# Changing an antibody Fv against a DUF2007 protein

The target is a DUF2007 domain-containing protein from Candidatus Anoxychlamydiales bacterium: MSEIVCIKIFIDKLKAEICKDYLSKEGIVSYLNSDDCGGLEPQMAIHGVKLMVNEEDSKRALALISDLETN

The starting Fv, numbered sequentially along each chain, is: VH: EVQLVESGGGVVQPGGSLRLSCAASGFTLRDYWMHWVRQAPGKGLEWVSVIGRSESTTYYADSVKGRFSISRDDSKNSLYLQMNSLRTEDTALYYCAKEGVEIDDGSEIPGDFLDVWGQGTTVTVSS VL: QSVLTQPPSASGTPGQRVTISCSGSSSNIGSFSVNWYQQLPGTAPKLLIYSNSNRPSGVPDRFSGSKSGTSASLAISGLQSEDEADYYCAADDSSNTYVFGGGTKLTVL

The predicted pose of the binder on its target:
């Protein structure tokens, strides 16, 4: 089973979609999920949007997102 | 008391095989990427292989690709390195090492640093 | 041969500041964090600096790391005799491998 890991949690859905688009342009498939990484049930609007990638992409994805967030 | 203990080293002729083991204690192996790193006598560190949390997520240094196979058995909390078609240049002290994680806003995020190392097991390939 | 280039040796006297350089490329240091490992004589390596500049618990603040472009630097201030060791830089690589520098033997005079 392919492992999918959370690399960042966003409160702002627009920022999450911008990061997803950026990863896509860099050739990394990513997913947005409102659930906790452990599969916890969403309960309120205060839950963040999780940016998820395949495990094999996690290192590069983290590096790319870190650069984006500093600008 | 987080610990990694390597075993299975020995003396073998070129073309032979060995299987190294790394027993983890004090943490759950399943949660972490695991590495093998070697050091030839009097030389520097050379990265050998990594396995992700998924058993199919494996990568190898070019020098060992096709000859070595990394694996894990999470039920035994153990990491393995199968070494086939051994060469004299494979002579080294072999370490296993655990990858660390970072905390971001209360969540564990994958790291890329080796925060726990074993003491190594010696492999000598000699005719 | 190492992918990351370090000087093979460095030296200083007690109390001095010493720096150890690490040079890579856009496929490693240029894209990924740099980590540093200390190997005291006859021992396994231990993590000294991670994520370019972070110190694990137990590492004194006289050890510091930095990264600029495709290069990284380890600085040791207030040099002490127990700092005599081999030092390695390391980073992920875009080929999904992990790469080490060739190591720097630090001598305290």
């Amino acid at each position: 089973m392919s492992e999918i890991v959370c690399i960042k949690i966003f409160i702002d859905k627009l920022k999450a979609e911008i990061c997803k688009d950026y990863l896509s342009k860099e050739g990394i498939v990513s997913y947005l999920n409102s659930d906790d990484c452990g599969g916890l049930e969403p309960q309120m609007a205060i839950h963040g949007v999780k940016l998820m990638v395949n495990e094999e992409d996690s290192k590069r994805a983290l590096a790319l997102i870190s650069d984006l967030e500093t600008n | 008391e987080v610990q990694l203990v390597e075993s299975g080293g020995g003396v073998v002729q070129p073309g032979g095989s060995l299987r190294l083991s790394c027993a983890a204690s004090g943490f759950t192996l399943r949660d972490y990427w695991m590495h093998w790193v070697r050091q030839a006598p009097g030389k520097g560190l050379e990265w050998v292989s990594v396995i992700g949390r998924s058993e199919s997520t494996t990568y190898y240094a070019d020098s060992v690709k096709g000859r070595f196979s990394i694996s894990r058995d999470d039920s035994k909390n153990s990491l393995y390195l199968q070494m086939n078609s051994l060469r004299t240049e494979d002579t080294a002290l072999y370490y296993c090492a655990k990858e660390g994680v970072e905390i971001d806003d209360g969540s564990e995020i994958p790291g890329d640093f080796l925060d726990v190392w074993g003491q190594g097991t010696t492999v000598t390939v000699s005719s | 041969q190492s992918v990351l280039t370090q000087p093979p040796s460095a030296s200083g006297t007690p109390g001095q500041r010493v720096t150890i350089s690490c040079s890579g490329s856009s496929s490693n240091i240029g894209s990924f964090s740099v980590n540093w490992y200390q190997q005291l004589p006859g021992t396994a390596p231990k993590l000294l600096i991670y994520s370019n500049s972070n110190r694990p618990s137990g590492v004194p603040d006289r050890f510091s790391g930095s990264k600029s472009g495709t290069s990284a630097s380890l600085a040791i201030s207030g040099l002490q005799s127990e700092d005599e060791a081999d030092y390695y830089c390391a980073a992920d690589d875009s080929s999904n491998t992990y790469v080490f520098g060739g190591g720097t033997k630090l001598t305290v005079l």

All structures and effects on binding described here are predictions, not measurements.

## VH CDR-H2 and its neighbors around target E55

What happens when VH R53L and VH E55G are made together? VH R53 forms a salt bridge with target E3 and a backbone hydrogen bond to target E55, while VH E55 has no lasting contact with the target. Computed binding goes down, and the starting Fv remains the working design. The variant cannot be placed reliably on the target. Losing the positive charge beside target E3 may matter, as may a loop loosened by glycine.

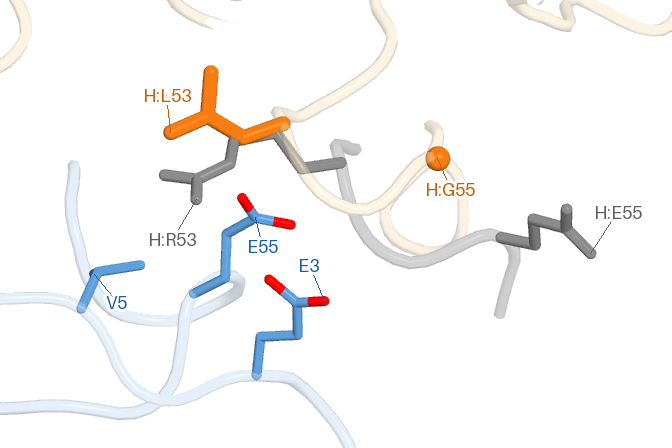
VH R53L and VH E55G are shown near target E3, V5 and E55, with old side chains in gray, new ones in orange and target residues in blue. Each close-up shows one of several predicted models, with close polar atoms joined by dashes; some don't hold up in repeat predictions, and the text doesn't count them.

What does VH S54N do on its own? The serine makes a backbone hydrogen bond to target E55. The change is expected to hurt and is dropped. No dependable model of the complex emerges, but asparagine may fit this turn less well than the smaller serine.

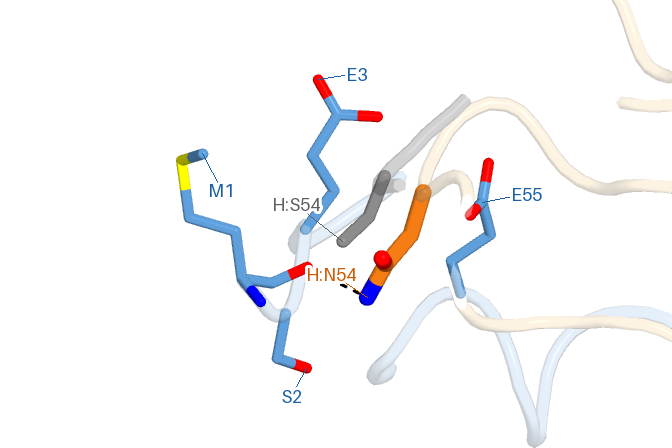
VH S54N is shown with target M1, S2, E3 and E55.

How does a variant with VH G52S and VH S107R fare? VH G52 only grazes target E55, and VH S107, in CDR-H3, only grazes target I9. The predicted effect is strongly negative, so neither change is kept. The binding arrangement is uncertain, and this pair alone cannot show which change is responsible.

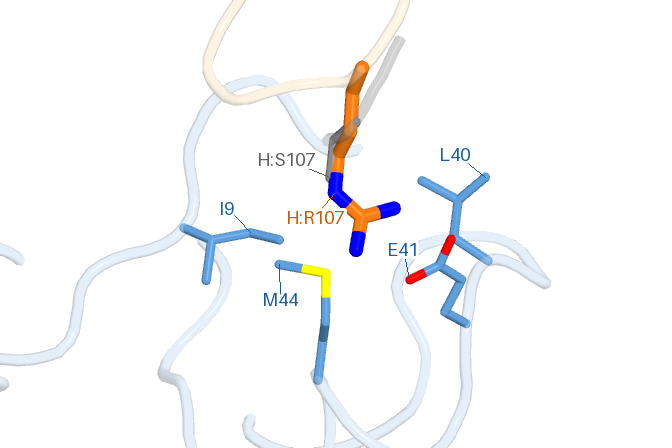
VH S107R is shown with target I9, L40, E41 and M44.

## VL CDR-L1 and the target helix

What follows from combining VH G52R with VL F32Y? The glycine lies at the edge of target E55, and the phenylalanine rests against target A63, farther along the helix. The pair is predicted to destabilize the complex and is set aside. There is no trustworthy structure to inspect, though the VH loop may depend on having glycine at position 52.

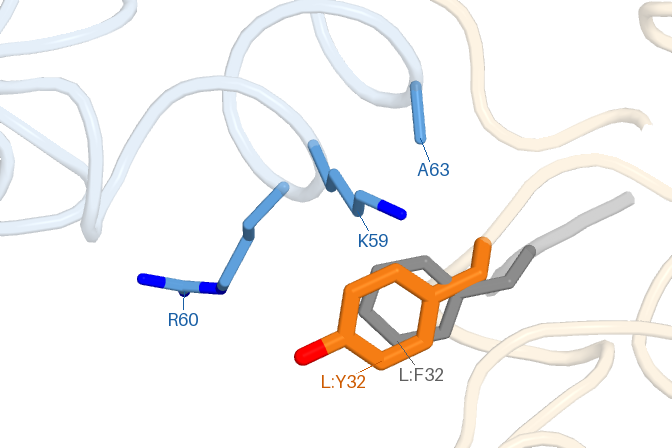
VL F32Y, in the variant that also carries VH G52R, is shown with target K59, R60 and A63.

And what if VL F32Y is the only change? Again it replaces the ring lying against target A63. Computed binding goes up, and this variant becomes the working design. Tyrosine keeps the same packing, so the contacts do not explain the gain, although its hydroxyl may suit the polar surroundings of target K59 and R60. The result points to VH G52R as the liability in the previous pair.

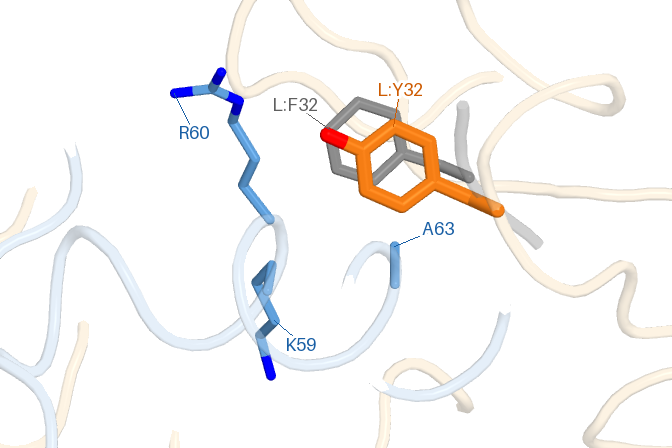
VL F32Y alone is shown with target K59, R60 and A63.

## VH CDR-H3 and the target strands

What is the effect of VH S107Y with VH E108M? The serine has only glancing contact with target I9 and K50, as does the glutamate with target C6. Computed binding stays about level, and the working design is unchanged. VH Y107 packs against target I9 and K50 and hydrogen-bonds to that lysine, while VH M108 remains peripheral. Elsewhere, VH R53 loses a salt bridge that it makes to target E55 in the working design, which may offset the new contacts.

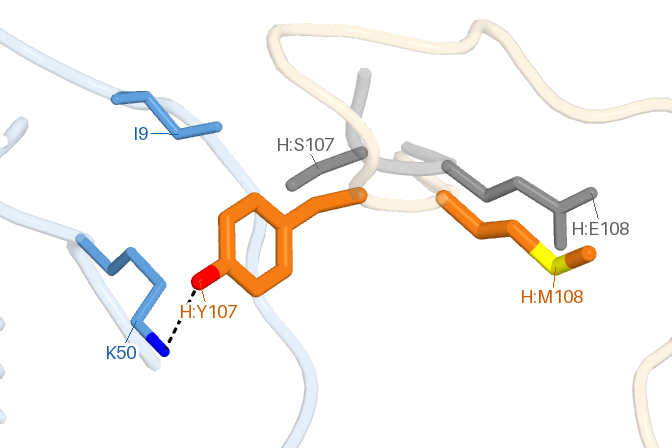
VH S107Y and VH E108M are shown with target I9 and K50.

How do VH I109Y and VH G111L affect the fit? The isoleucine spans strand and helix, contacting target C6, I7 and L62, and the glycine makes a backbone hydrogen bond to target K59. The pair is expected to hurt and is not carried forward. VH L111 keeps the backbone bond, but VH Y109 shifts to target I7 and K8 and hydrogen-bonds to the backbone of target I9. Although VH T57 gains packing against target E55, both VH 109 and VH P110 leave target L62. Losing that hydrophobic contact is a plausible cost.

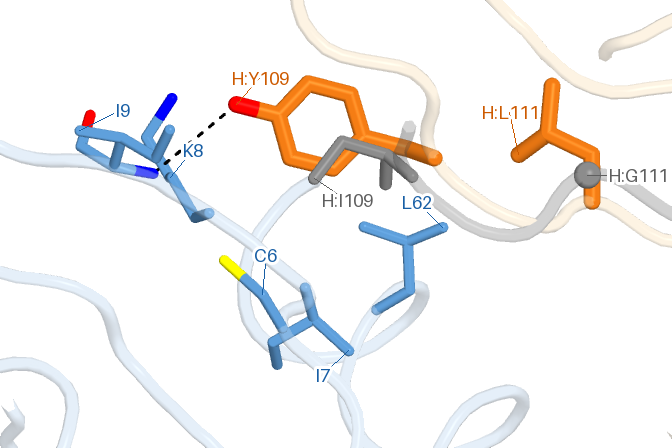
VH I109Y and VH G111L are shown with target C6, I7, K8, I9 and L62.

What comes of pairing VH R53K with VH S107V? The arginine forms salt bridges with target E3 and E55, plus its backbone bond to the latter, and the serine just reaches target I9 and K50. The predicted effect is positive, and both changes enter the working design.

VH K53 keeps only the backbone bond, while VH V107 lies along the target strand from C6 to I9. VH T57 now packs against target E55, and VH Y59 packs against target E56 and bonds to its backbone. In exchange, VH I109 leaves target C6 and I7, and VH P110 leaves target L62. A compact, branched valine may suit the strand surface, but the contributions of the two changes cannot be separated.

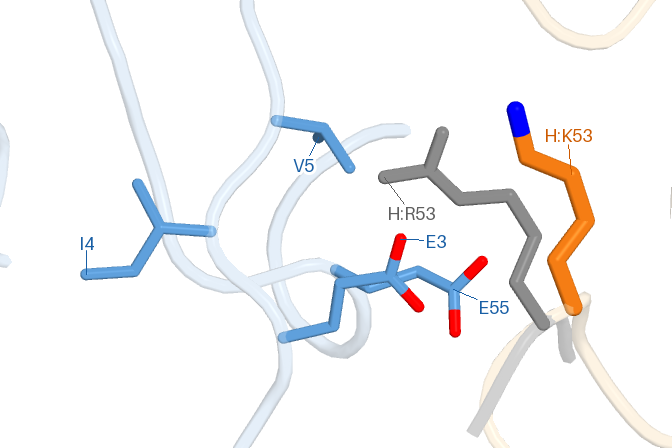
VH R53K is shown with target E3, I4, V5 and E55.

## The VH loops from target E55 to K8

What happens with VH W33H and VH I109L? The tryptophan, in CDR-H1, lies against target E55 and K59, and the isoleucine against target L62. Computed binding goes down sharply, and the variant is discarded. Its position on the target is unresolved. Histidine may be too small to cover the helix as tryptophan does, though the leucine could also contribute.

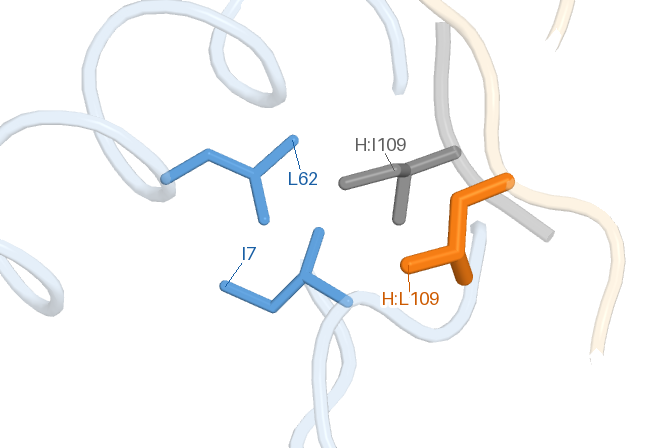
VH I109L is shown with target I7 and L62, with the variant overlaid on the working design's pose.

Where do VH S54G and VH D105E lead? The serine supplies a backbone hydrogen bond to target E55, while the aspartate only brushes target K8. The pair is predicted to destabilize the complex greatly, so the working design stands. No reliable contacts can be read. Glycine could make the turn too flexible to hold its bond, but an effect of the longer glutamate cannot be excluded.

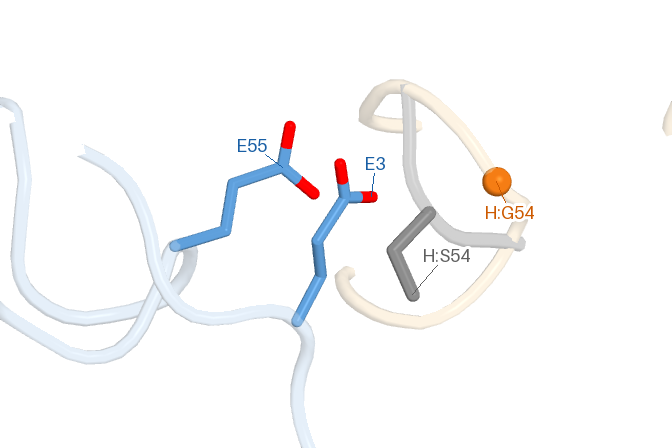
VH S54G is shown with target E3 and E55, with the variant superimposed on the working design's pose.

What does VH G52S do by itself? The glycine makes only faint contact with target E55. The change is expected to hurt badly and is rejected. The new serine hydrogen-bonds to target E55, VH R30 and K53 gain salt bridges to target E3, and VH S54 packs against that residue too. However, VH T57 loses its hydrogen bond and packing with target E55, and VH Y59 loses its bond to the target E56 backbone. The side chain seems to rearrange a loop that fits better with glycine, despite the new polar contacts.

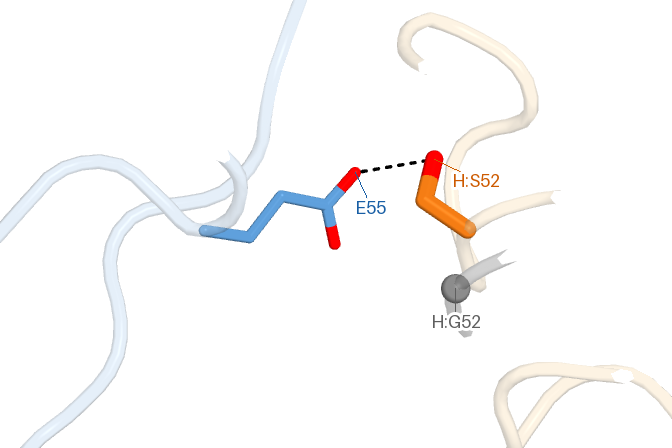
VH G52S is shown with target E55.

## VL CDR-L3 and target K59 and R60

How does the complex respond to VH Y59D and VL S94R? The tyrosine packs against target E56 and bonds to its backbone, while the serine scarcely meets target R60. The predicted effect is roughly neutral, and neither change is adopted. VH D59 has no persistent target contact, but VL R94 packs against target R60, and VL N96 picks up a bond to the target E56 backbone. The gains and losses may cancel.

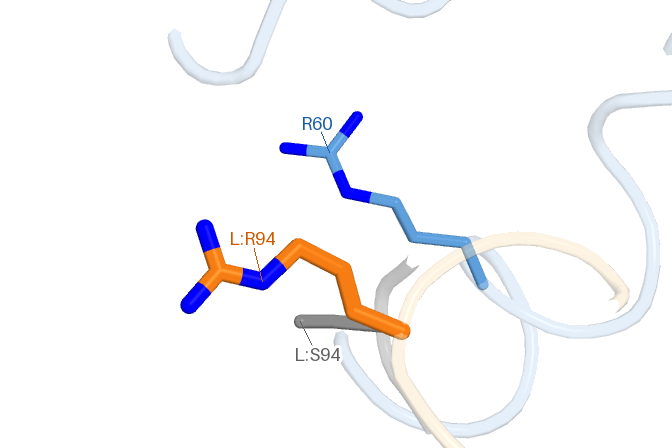
VL S94R is shown with target R60.

What results from VH E108V together with VL D92W? The glutamate merely skims target C6, whereas the aspartate forms a salt bridge with target K59. The pair is predicted to stabilize the complex and joins the working design.

VL W92 packs against target K59, and VH V108 stays marginal. VH I109 regains target C6 and I7, and VH K53 packs against target E3, while VH Y59 lets go of target E56 and VH V107 of target I7. Lysine has a long hydrocarbon stem that an aromatic ring can cover, and VH E99 still pairs with the charge of target K59. This may explain the gain, although neither change is tested alone.

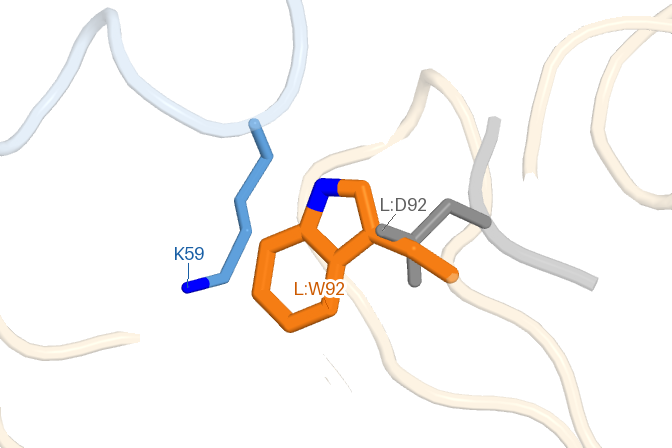
VL D92W is shown with target K59.

## Across the helix and strand contacts

What does VH S54R do beside the target's acidic residues? The serine it replaces makes a backbone hydrogen bond to target E55. Computed binding falls steeply, and serine is retained. The arginine hardly reaches target E3. VH K53 gains salt bridges to target E3 and E55 but loses its packing on the former and its backbone bond to the latter. The bonds from VH 54 and VH T57 to target E55 also disappear. Added charge attraction apparently cannot replace these closely positioned hydrogen bonds.

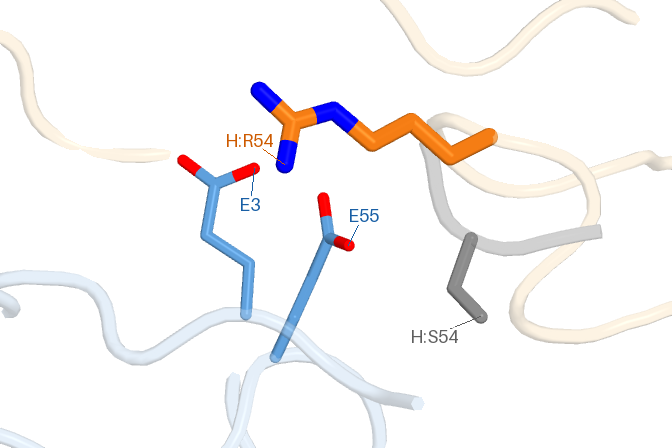
VH S54R is shown with target E3 and E55.

How do VH W33H and VL W92Y fare together? Both tryptophans rest against target K59, and VH W33 also packs against and hydrogen-bonds to target E55. The predicted effect is strongly negative, so both tryptophans stay. The variant has no well-defined placement, but smaller rings may cover the helix poorly. Both variants containing VH W33H suffer large predicted losses, which casts suspicion on that change without isolating it.

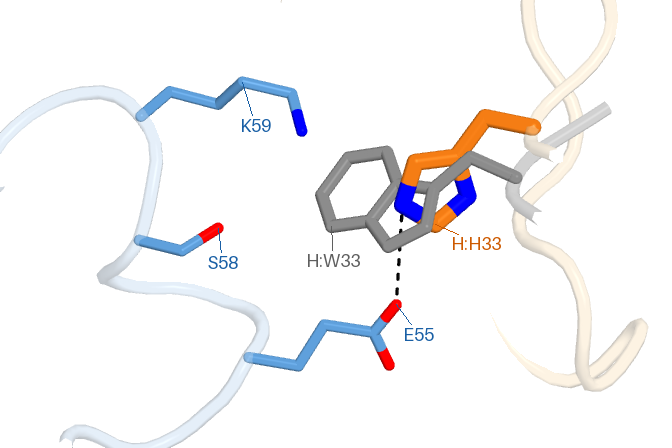
VH W33H is shown with target E55, S58 and K59.

What happens when VH V108E restores the glutamate and VH I109V shortens its neighbor? VH V108 lightly touches target C6, and VH I109 packs against target C6, I7 and L62. Computed binding is essentially unchanged, and the working design is kept. VH E108 is still peripheral, VH V109 packs only against target I7, and VH P110 loses target V5. Meanwhile VH D104 gains a salt bridge to target K8 and a bond to the target I9 backbone, perhaps compensating for the reduced packing.

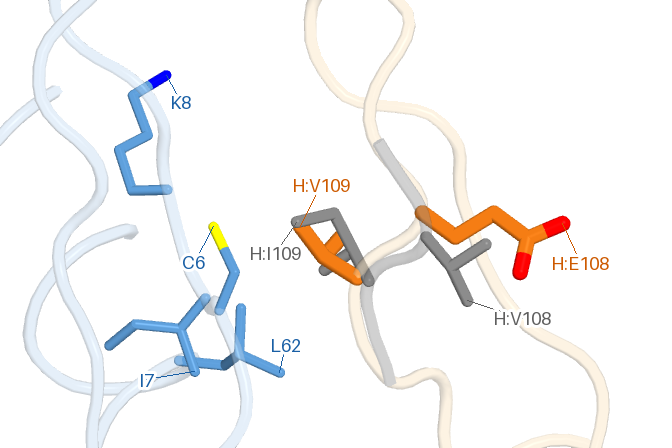
VH I109V and VH V108E are shown with target C6, I7, K8 and L62.

## The whole interface

The best design carries VH R53K, S107V and E108V with VL F32Y and D92W. Its predicted binding is far better than that of the starting Fv, and its interface is modelled with confidence.

Its sequence is: VH: EVQLVESGGGVVQPGGSLRLSCAASGFTLRDYWMHWVRQAPGKGLEWVSVIGKSESTTYYADSVKGRFSISRDDSKNSLYLQMNSLRTEDTALYYCAKEGVEIDDGVVIPGDFLDVWGQGTTVTVSS VL: QSVLTQPPSASGTPGQRVTISCSGSSSNIGSYSVNWYQQLPGTAPKLLIYSNSNRPSGVPDRFSGSKSGTSASLAISGLQSEDEADYYCAAWDSSNTYVFGGGTKLTVL

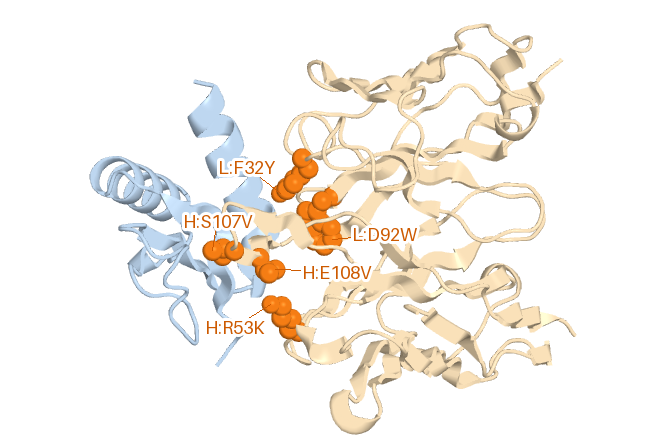
The final complex is shown with the target in pale blue, the binder in pale orange and the side chains that differ from the start as orange spheres.

The predictions favor a binder that holds target E55 and K59 on the helix. Target E55 takes hydrogen bonds from VH W33 and T57, along with backbone bonds involving VH K53 and S54. This arrangement does best with glycine at VH 52 and serine at VH 54. Target K59 is served by an acidic partner at VH E99, a backbone bond from VH G111 and large aromatic side chains at VH W33, VL Y32 and VL W92. Tyrosine at VL 32, which also covers target R60 and A63, is the only predicted gain traced to a single change.

Along the target strands and beside target L62, the predictions favor compact nonpolar residues such as VH V107, I109 and P110. VH 108 lies at the margin and appears tolerant. The predictions argue against replacing VH G52 or S54 and, less certainly, against histidine at VH 33 or added bulk at VH 109 and 111 together. Extra salt bridges are not expected to help when they come at the cost of the hydrogen bonds around target E55.